Designing an antibody Fv against a BON domain-containing protein

This site on a BON domain-containing protein from the Terrabacteria group mixes hydrophobic side chains, charged helical residues and exposed loop backbone. A binder has to cover the greasy parts while giving any polar group it buries a partner in place of water.

Target sequence: MNTRPSQQPPGHYELRIEGHLSEHWSTWFDGLTLTHADDGTTILRGPVTDQAQLHGLIARIRDLGATLLSVNVSDADS

Starting Fv: VH: QITLKESGPTLVKPTQTLTLTCTVSGFSLDDIVLHWIRQPPGKALEWLGVIRPVLGNAYNAAFMSRLTITKDNSKNQVVLTMNNMDPVDTATYYCARFGSYNYDGDYWGQGTLVTVSS VL: DIQMTQSPSSLSASVGDRVTITCKASQDILPDLAWYQQKPGKAPKLLIYDASNRATGVPDRFSGSGYGTDFTFTISSLQPEDIATYFCQQFIRNPNTFGQGTKLEIK

Predicted complex (target, then binder):
């Protein structure tokens, strides 16, 4: 029986976290684009190529003590 | 190399304010993301809150009306304050730092049991 | 809040047995799931992080698997020193939440 592989790399990711995190943190997050939304959240956007990169991004969010509010993903070439 | 140690009273009366300290060695308080977690006897761990240098503090909604986490850089301590203690708040209280980006493991204090009774 | 439902709540097994504990998250937590061992009077000790990676110094008999909402922790050959309570934790969202634990006893 196959497990549904939603939200697995590769793909274009949008990671929404609670709180404000300014754009200069982009380098810390592998160059993902950071934008501060009107609702007080920060959205990290960009390509994620493999599981190791995804795990590293989640670990860095965890190191800040942040809450990951949502994850959206699409195929990089669609 | 990083060590955490909880200290404070072991007995508190109902309605009193609990103050616990977590003394941090081997890591800068300016950089620390430190969690407070408690465990009632025989029950699951409960996350209380986190002090964060970048994003500001966050608290479990169940406790946020009476819970404050602060730091005292001069003593290298993180301080938990919980108002209006009740016998149901009897628990072992831990401070903890979870693994970093490079994942060097968890650091937990030894815990301190706080009993709330008349 | 993400609820972590762990089963069984207690388990009795013999030395050498294979032991399996499960944890189900109420929402997708990707692989961000840790397993801990806690002995009486001690702080929790991390065994498994990111669902399947053993922490440094943890014996090979401990393993984990899963992704999304369903996670499994296994002790391949139970040893006497493995008497403890075991629990899962999700780190992806605040409040962090923990499974209620599985007390493991040796027959």
């Amino acid at each position: 029986m196959n497990t549904r592989p939603s939200q697995q790399p590769p793909g274009h990711y949008e990671l929404r976290i609670e709180g404000h995190l300014s754009e200069h943190w982009s380098t810390w997050f592998d160059g993902l684009t950071l934008t501060h939304a009107d609702d007080g959240t920060t959205i990290l956007r960009g390509p994620v190529t493999d599981q190791a990169q995804l795990h590293g991004l989640i670990a860095r969010i965890r190191d800040l003590g942040a809450t990951l509010l949502s994850v959206n993903v699409s195929d990089a070439d669609s | 190399q990083i060590t955490l140690k909880e200290s404070g009273p072991t007995l508190v009366k109902p309605t009193q304010t609990l103050t616990l300290t977590c003394t941090v060695s081997g890591f800068s308080l300016d950089d620390i993301v430190l969690h407070w977690i408690r465990q009632p006897p025989g029950k699951a761990l409960e996350w209380l809150g986190v002090i964060r240098p970048v994003l500001g503090n966050a608290y479990n909604a169940a406790f946020m009306s009476r819970l404050t986490i602060t730091k005292d850089n001069s003593k290298n301590q993180v301080v938990l304050t919980m108002n209006n203690m009740d016998p149901v708040d009897t628990a072992t209280y831990y401070c903890a730092r979870f693994g970093s980006y490079n994942y060097d493991g968890d650091y937990w204090g030894q815990g301190t049991l706080v009993t709330v009774s008349s | 809040d993400i609820q972590m439902t762990q089963s069984p709540s207690s388990l009795s097994a013999s030395v050498g047995d294979r032991v399996t504990i499960t944890c189900k998250a109420s929402q997708d937590i990707l692989p961000d799931l840790a397993w801990y061992q806690q002995k009486p009077g001690k702080a929790p000790k991390l065994l498994i992080y990111d669902a399947s990676n053993r922490a440094t110094g943890v014996p090979d008999r401990f393993s984990g698997s899963g992704y999304g909402t369903d996670f499994t922790f296994t002790i391949s050959s139970l040893q006497p020193e493995d008497i403890a309570t075991y629990f899962c934790q999700q780190f992806i969202r605040n409040p962090n939440t923990f499974g209620q634990g599985t007390k493991l006893e040796i027959k």

All structures and binding effects here are predictions from computer-built interfaces, and none is measured. Binder residues carry HC or LC for heavy or light chain, and unprefixed residues belong to the target. Numbering is sequential along each chain.

The first variant combines HC Arg52Lys and LC Asp32Glu. The arginine hydrogen-bonds to the Gly65 backbone, while the aspartate touches Ile58 and forms a salt bridge with Arg62. With these substitutions, the complex is predicted to form far less readily than with the start. No reliable pose emerges. Both charges are conserved, so reach or hydrogen-bond geometry may matter.

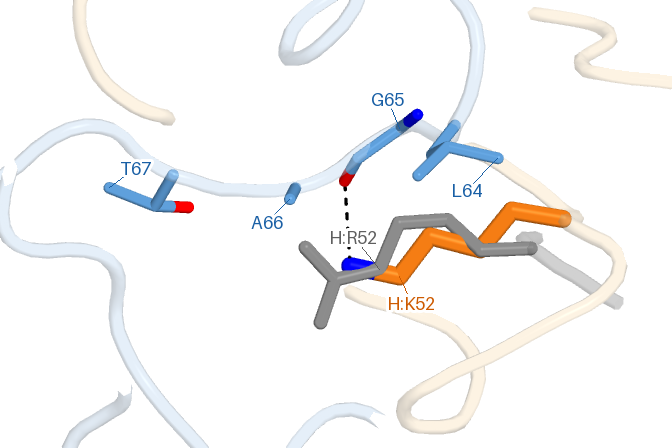
HC Arg52Lys is shown beside Gly65, with the old side chain gray, the new one orange and target residues blue. Dashes in these pictures mark polar contacts in a single prediction; the text counts only contacts that most of the models share.

HC Arg52Ala removes the same Gly65 partner, while HC Tyr103Trp enlarges a residue with no steady target contact. There is reason to expect much weaker binding. The docking is uncertain, but alanine cannot supply the side-chain hydrogen bond.

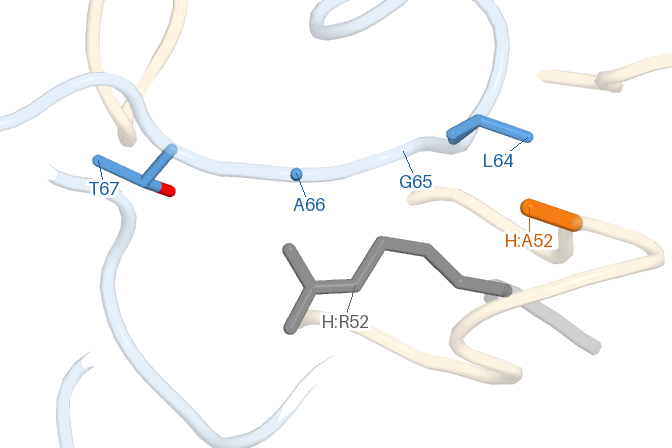
HC Arg52Ala faces the target from Leu64 to Thr67.

HC Val33Glu changes a residue resting on Leu64, and LC Asp50Ser changes another salt-bridge partner of Arg62. Once both are present, predicted affinity is far lower. The new contacts are unclear, though burying a carboxylate against leucine and losing an ion pair could each be costly.

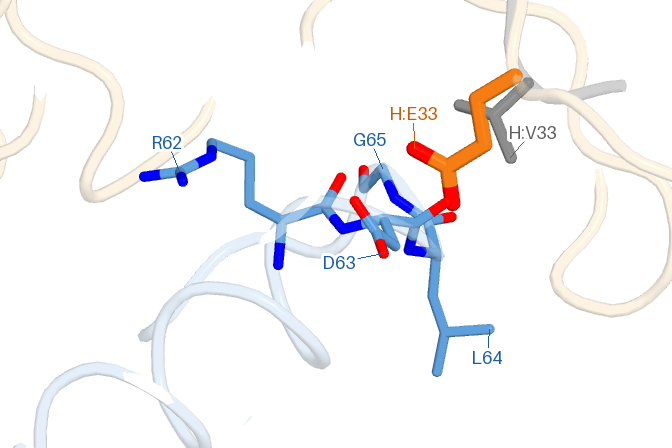
HC Val33Glu is overlaid on the earlier pose near Leu64.

HC Val54Met and HC Leu55Arg alter neighbors in CDR-H2, where valine touches Trp25 and Leu64 and leucine touches Ala66. The modelled complex forms much less readily and has no dependable orientation. Longer side chains, one charged, may fit this nonpolar patch poorly.

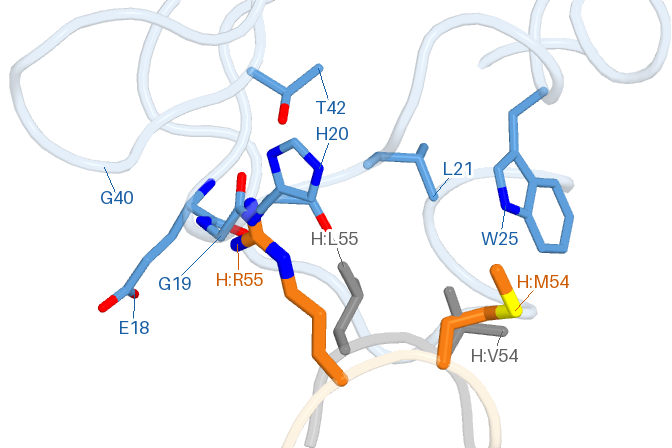
HC Val54Met and HC Leu55Arg are overlaid on the earlier pose near Leu21 and Trp25.

HC Arg52Met comes with HC Val54Ile, changing the contacts to Gly65 and to Trp25 and Leu64. Upon these substitutions, predicted complex formation drops sharply, so the start remains the running best. The pose is unresolved. Methionine keeps much of arginine's length, which suggests a need for the polar tip, although isoleucine could also be responsible.

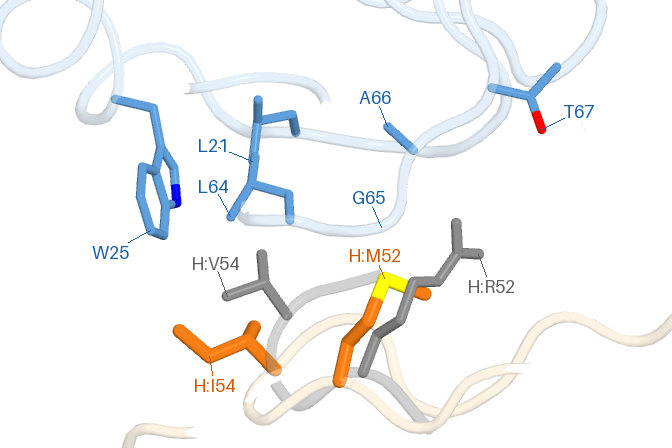
HC Val54Ile and HC Arg52Met are overlaid on the earlier pose near Trp25 and Gly65.

In CDR-H3, HC Gly99Asn replaces a glycine that grazes Arg62 and Asp63, and HC Tyr101Phe removes the hydroxyl from a ring lying on Gly56 and Ala59. With both in place, predicted affinity is higher, and this becomes the running best. The asparagine's backbone hydrogen-bonds to Arg62. The phenylalanine meets Trp28, Ala59 and Arg60, with backbone hydrogen bonds to Ala59 and Asp63, and HC Ser100 also bonds to Asp63. The loop seems to seat more closely, though neither substitution can take sole credit.

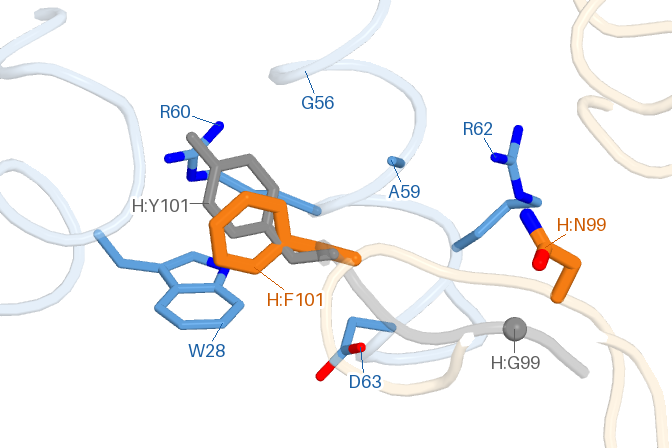
HC Tyr101Phe and HC Gly99Asn appear with Trp28, Ala59, Arg62 and Asp63.

HC Phe101Tyr restores the hydroxyl to the ring on Trp28, while LC Asp32Ser removes an acid contacting Ile58 and Arg62. The complex is expected to form about as readily, and neither is kept. The pose shifts: tyrosine lies on Gly56, Ala59 and Arg60, and serine only brushes Ile58 and Leu68. HC Asp106 now pairs with Arg62, perhaps making up for the lost salt bridge.

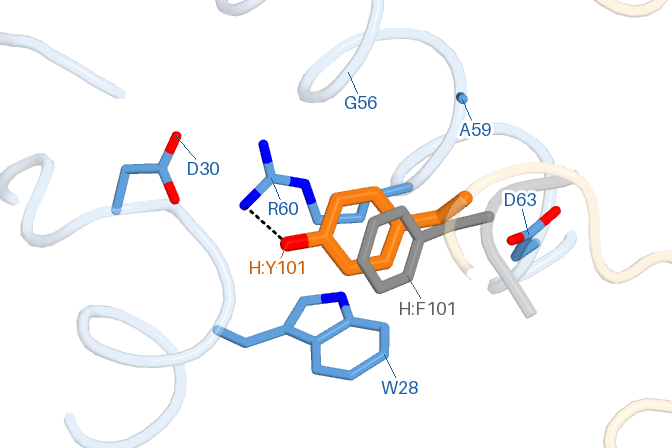
HC Phe101Tyr is drawn among Trp28, Gly56, Ala59 and Arg60.

HC Asn102Gly removes a side chain hydrogen-bonded to Asp63. LC Ile92Leu reshapes a residue that meets Leu68 through both packing and a backbone hydrogen bond. Expect much weaker binding from the pair. No trustworthy pose results; a floppier CDR-H3 or a poorer fit against Leu68 could be the cause.

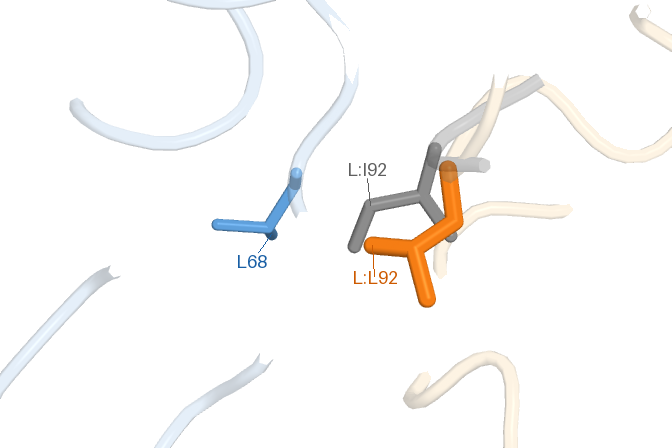
LC Ile92Leu sits next to Leu68.

HC Phe101Val shrinks the residue on Trp28, Ala59 and Arg60, and LC Leu30Asn makes a contact with Ile58 and Val71 polar. Upon these changes, the modelled complex forms far less readily. Its geometry is uncertain, but both substitutions plausibly sacrifice hydrophobic burial.

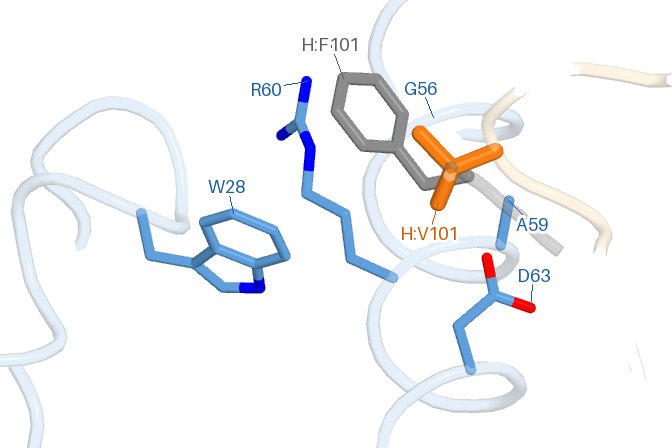
HC Phe101Val is shown with Trp28, Ala59 and Arg60.

HC Val54Phe enlarges the contact with Trp25, and LC Arg93Leu replaces a hydrogen-bond donor to the Leu68 and Leu69 backbone. Once they are in, computed affinity is much lower, with no settled pose. Leucine's side chain cannot make those bonds, and the ring may crowd Trp25.

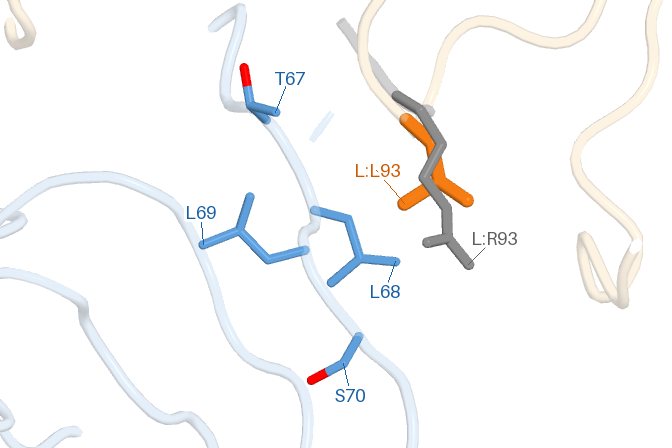
LC Arg93Leu lies alongside Thr67, Leu68 and Leu69.

HC Leu55His changes a residue against Leu21 and Ala66, while LC Asp50Gly removes an acid touching His55 and paired with Arg62. If the binder takes both, the complex is predicted to form far less readily. Contacts cannot be assigned, but lost nonpolar packing and lost charge pairing are both candidates.

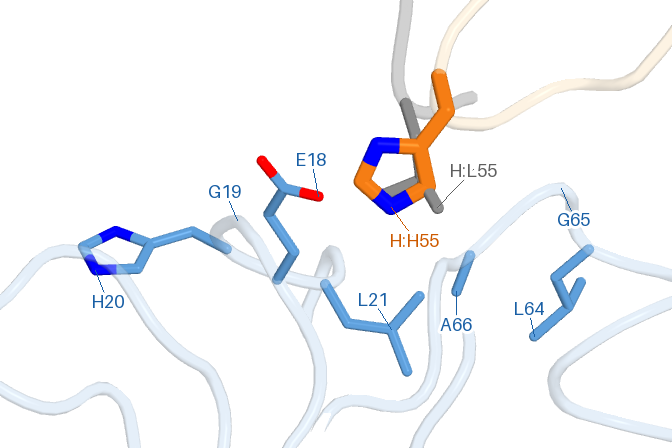
HC Leu55His appears near Leu21 and Ala66.

HC Arg52Trp puts an indole at the Gly65 contact, and LC Leu30Gly strips the side chain touching Ile58 and Val71. There is reason to expect far weaker binding. No clear arrangement emerges; tryptophan may be unable to reproduce arginine's hydrogen bond, and glycine offers little to pack with.

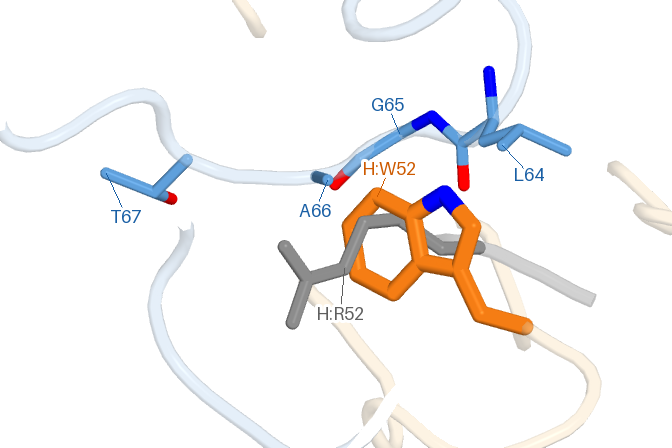
HC Arg52Trp is drawn beside Gly65 and Ala66.

HC Asn102Tyr replaces a partner of Asp63, and LC Asp50Gln neutralizes a partner of Arg62. Upon this pairing, the computed complex forms much less readily and lacks a reliable pose. Polar contacts to two adjacent target charges are probably disturbed together.

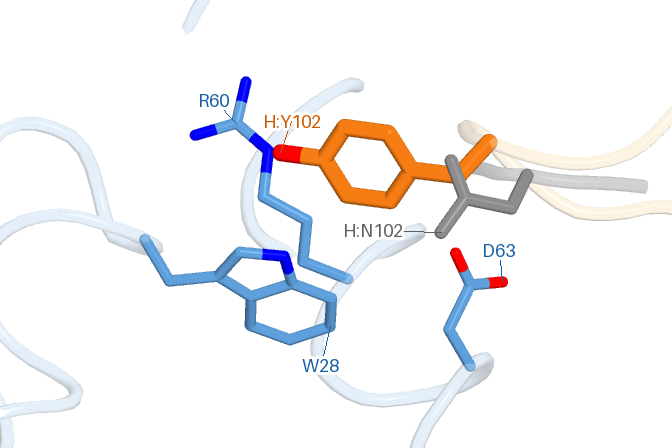
HC Asn102Tyr is shown with Trp28, Arg60 and Asp63.

HC Asn102Arg changes that same Asp63 partner, this time with LC Pro31Phe, where proline touches His55 and Ile58. With these in the sequence, predicted affinity is higher, and both join the running best. Arginine keeps the backbone hydrogen bond to Asp63 and forms a salt bridge with it. Phenylalanine covers Leu54 as well as His55 and Ile58, and LC Asp50 gains a hydrogen bond to His55. Charge pairing, wider coverage of the helix, or both may account for the gain.

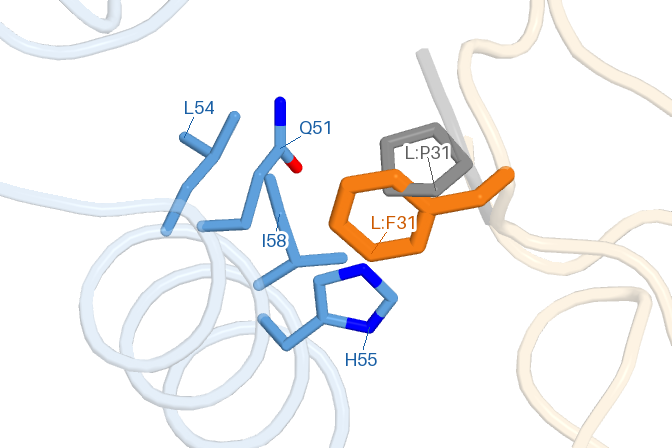
LC Pro31Phe faces Leu54, His55 and Ile58.

HC Leu55Ile moves the branch point of the side chain on Leu21 and Ala66, while HC Arg102Asn takes away the charge facing Asp63. The complex is then predicted to form far less readily. Isoleucine retains only Ala66, and asparagine scarcely reaches Trp28 and Asp63. Losing the Leu21 contact and the salt bridge may both contribute.

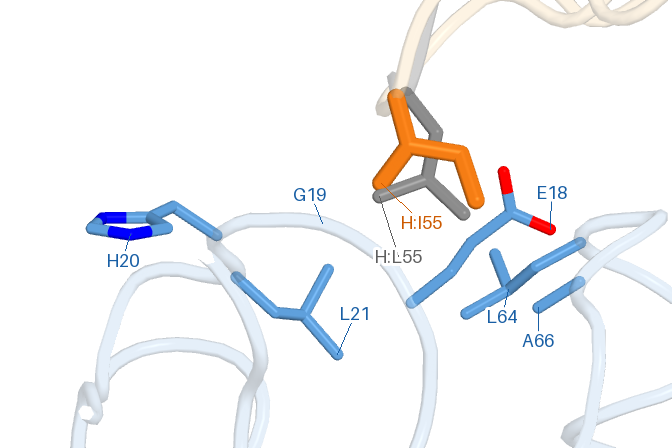
HC Leu55Ile is shown near Leu21 and Ala66.

HC Ser100Asp and HC Arg102Tyr replace two partners of Asp63, one hydrogen-bonded and one salt-bridged. Binding is expected to be much weaker. The new aspartate touches Asp63 without a hydrogen bond, tyrosine lies against Trp28, and CDR-H3 loses backbone bonds to Arg62 and Ala59. Trading attraction for repulsion beside Asp63 is a likely reason.

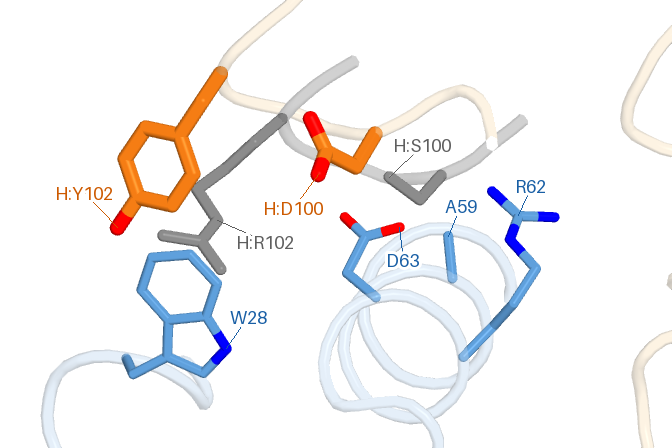
HC Arg102Tyr and HC Ser100Asp appear with Trp28 and Asp63.

HC Asn99Gly reverts the residue whose backbone bonds to Arg62, and HC Asp106Tyr replaces an acid with no steady contact in the running best. Upon these substitutions, the modelled complex forms more readily, and both are carried forward. Tyrosine lies against Arg62 and hydrogen-bonds to it, and HC Phe98 also gains contact there. Glycine only grazes Asp63, and HC Ser100 lets go of it. Enclosing Arg62 with aromatic rings may outweigh these losses, though the two substitutions cannot be separated.

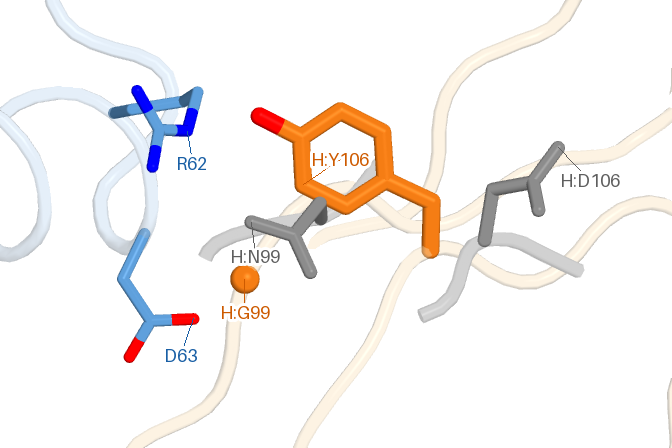
HC Asn99Gly and HC Asp106Tyr are drawn with Arg62 and Asp63.

HC Leu55Phe enlarges a residue now on Gly19, Leu21 and Ala66, and HC Phe101Tyr modifies the ring on Trp28. Once both are present, predicted affinity is about unchanged, and the running best stands. Phenylalanine adds Ile17, His20 and Leu64 to its contacts, while tyrosine trades Trp28 for Arg60. The contacts alone do not explain why the wider packing brings no gain.

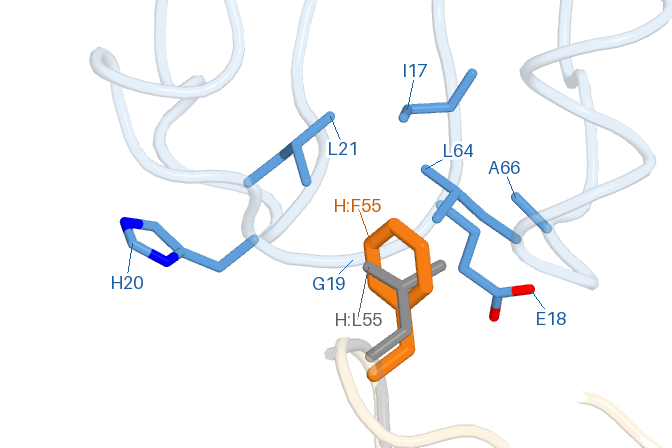
HC Leu55Phe sits among Ile17, His20, Leu21 and Leu64.

The best design overall carries HC Tyr101Phe, HC Asn102Arg, HC Asp106Tyr and LC Pro31Phe. It is predicted to bind far better than the start, with moderate confidence in its interface.

Final Fv: VH: QITLKESGPTLVKPTQTLTLTCTVSGFSLDDIVLHWIRQPPGKALEWLGVIRPVLGNAYNAAFMSRLTITKDNSKNQVVLTMNNMDPVDTATYYCARFGSFRYDGYYWGQGTLVTVSS VL: DIQMTQSPSSLSASVGDRVTITCKASQDILFDLAWYQQKPGKAPKLLIYDASNRATGVPDRFSGSGYGTDFTFTISSLQPEDIATYFCQQFIRNPNTFGQGTKLEIK

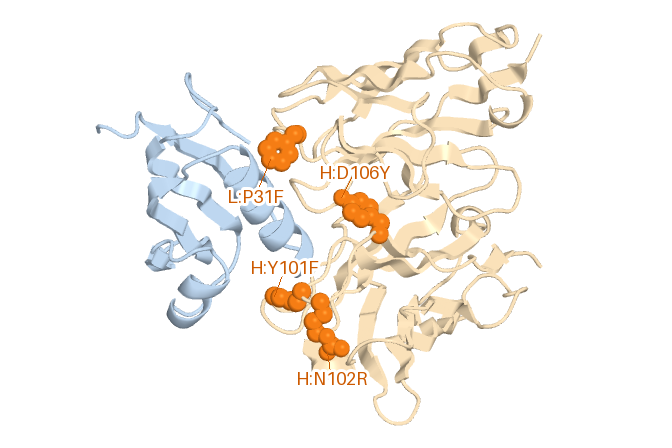
The whole final complex shows the target in pale blue, the binder in pale orange and side chains differing from the start as orange spheres.

The predictions favor surrounding Arg62 with acids and aromatic rings: LC Asp32 and LC Asp50 supply the charge, and LC Phe91, HC Phe98 and HC Tyr106 supply the packing. Of the acids, LC Asp32 looks more replaceable. Asp63 appears to prefer positive charge nearby, although its salt bridge in the final model comes from HC Arg97 rather than HC Arg102.

They also favor hydrogen bonds along the target from Gly65 to Leu69, made by HC Arg52, LC Arg93, LC Asn94 and the backbone of LC Ile92. Nonpolar cover completes the site, with HC Val33 on Leu64, HC Val54 on Trp25, leucine or phenylalanine at HC 55 by Leu21, an aromatic ring at HC 101, and LC Leu30 and LC Phe31 around Ile58.

Because every substitution comes paired with another, rules for single positions remain inferences. Within that limit, the predictions argue against replacing HC Arg52 or LC Asp50, placing an acid beside Asp63 or Leu64, and making the hydrophobic contacts smaller or markedly polar.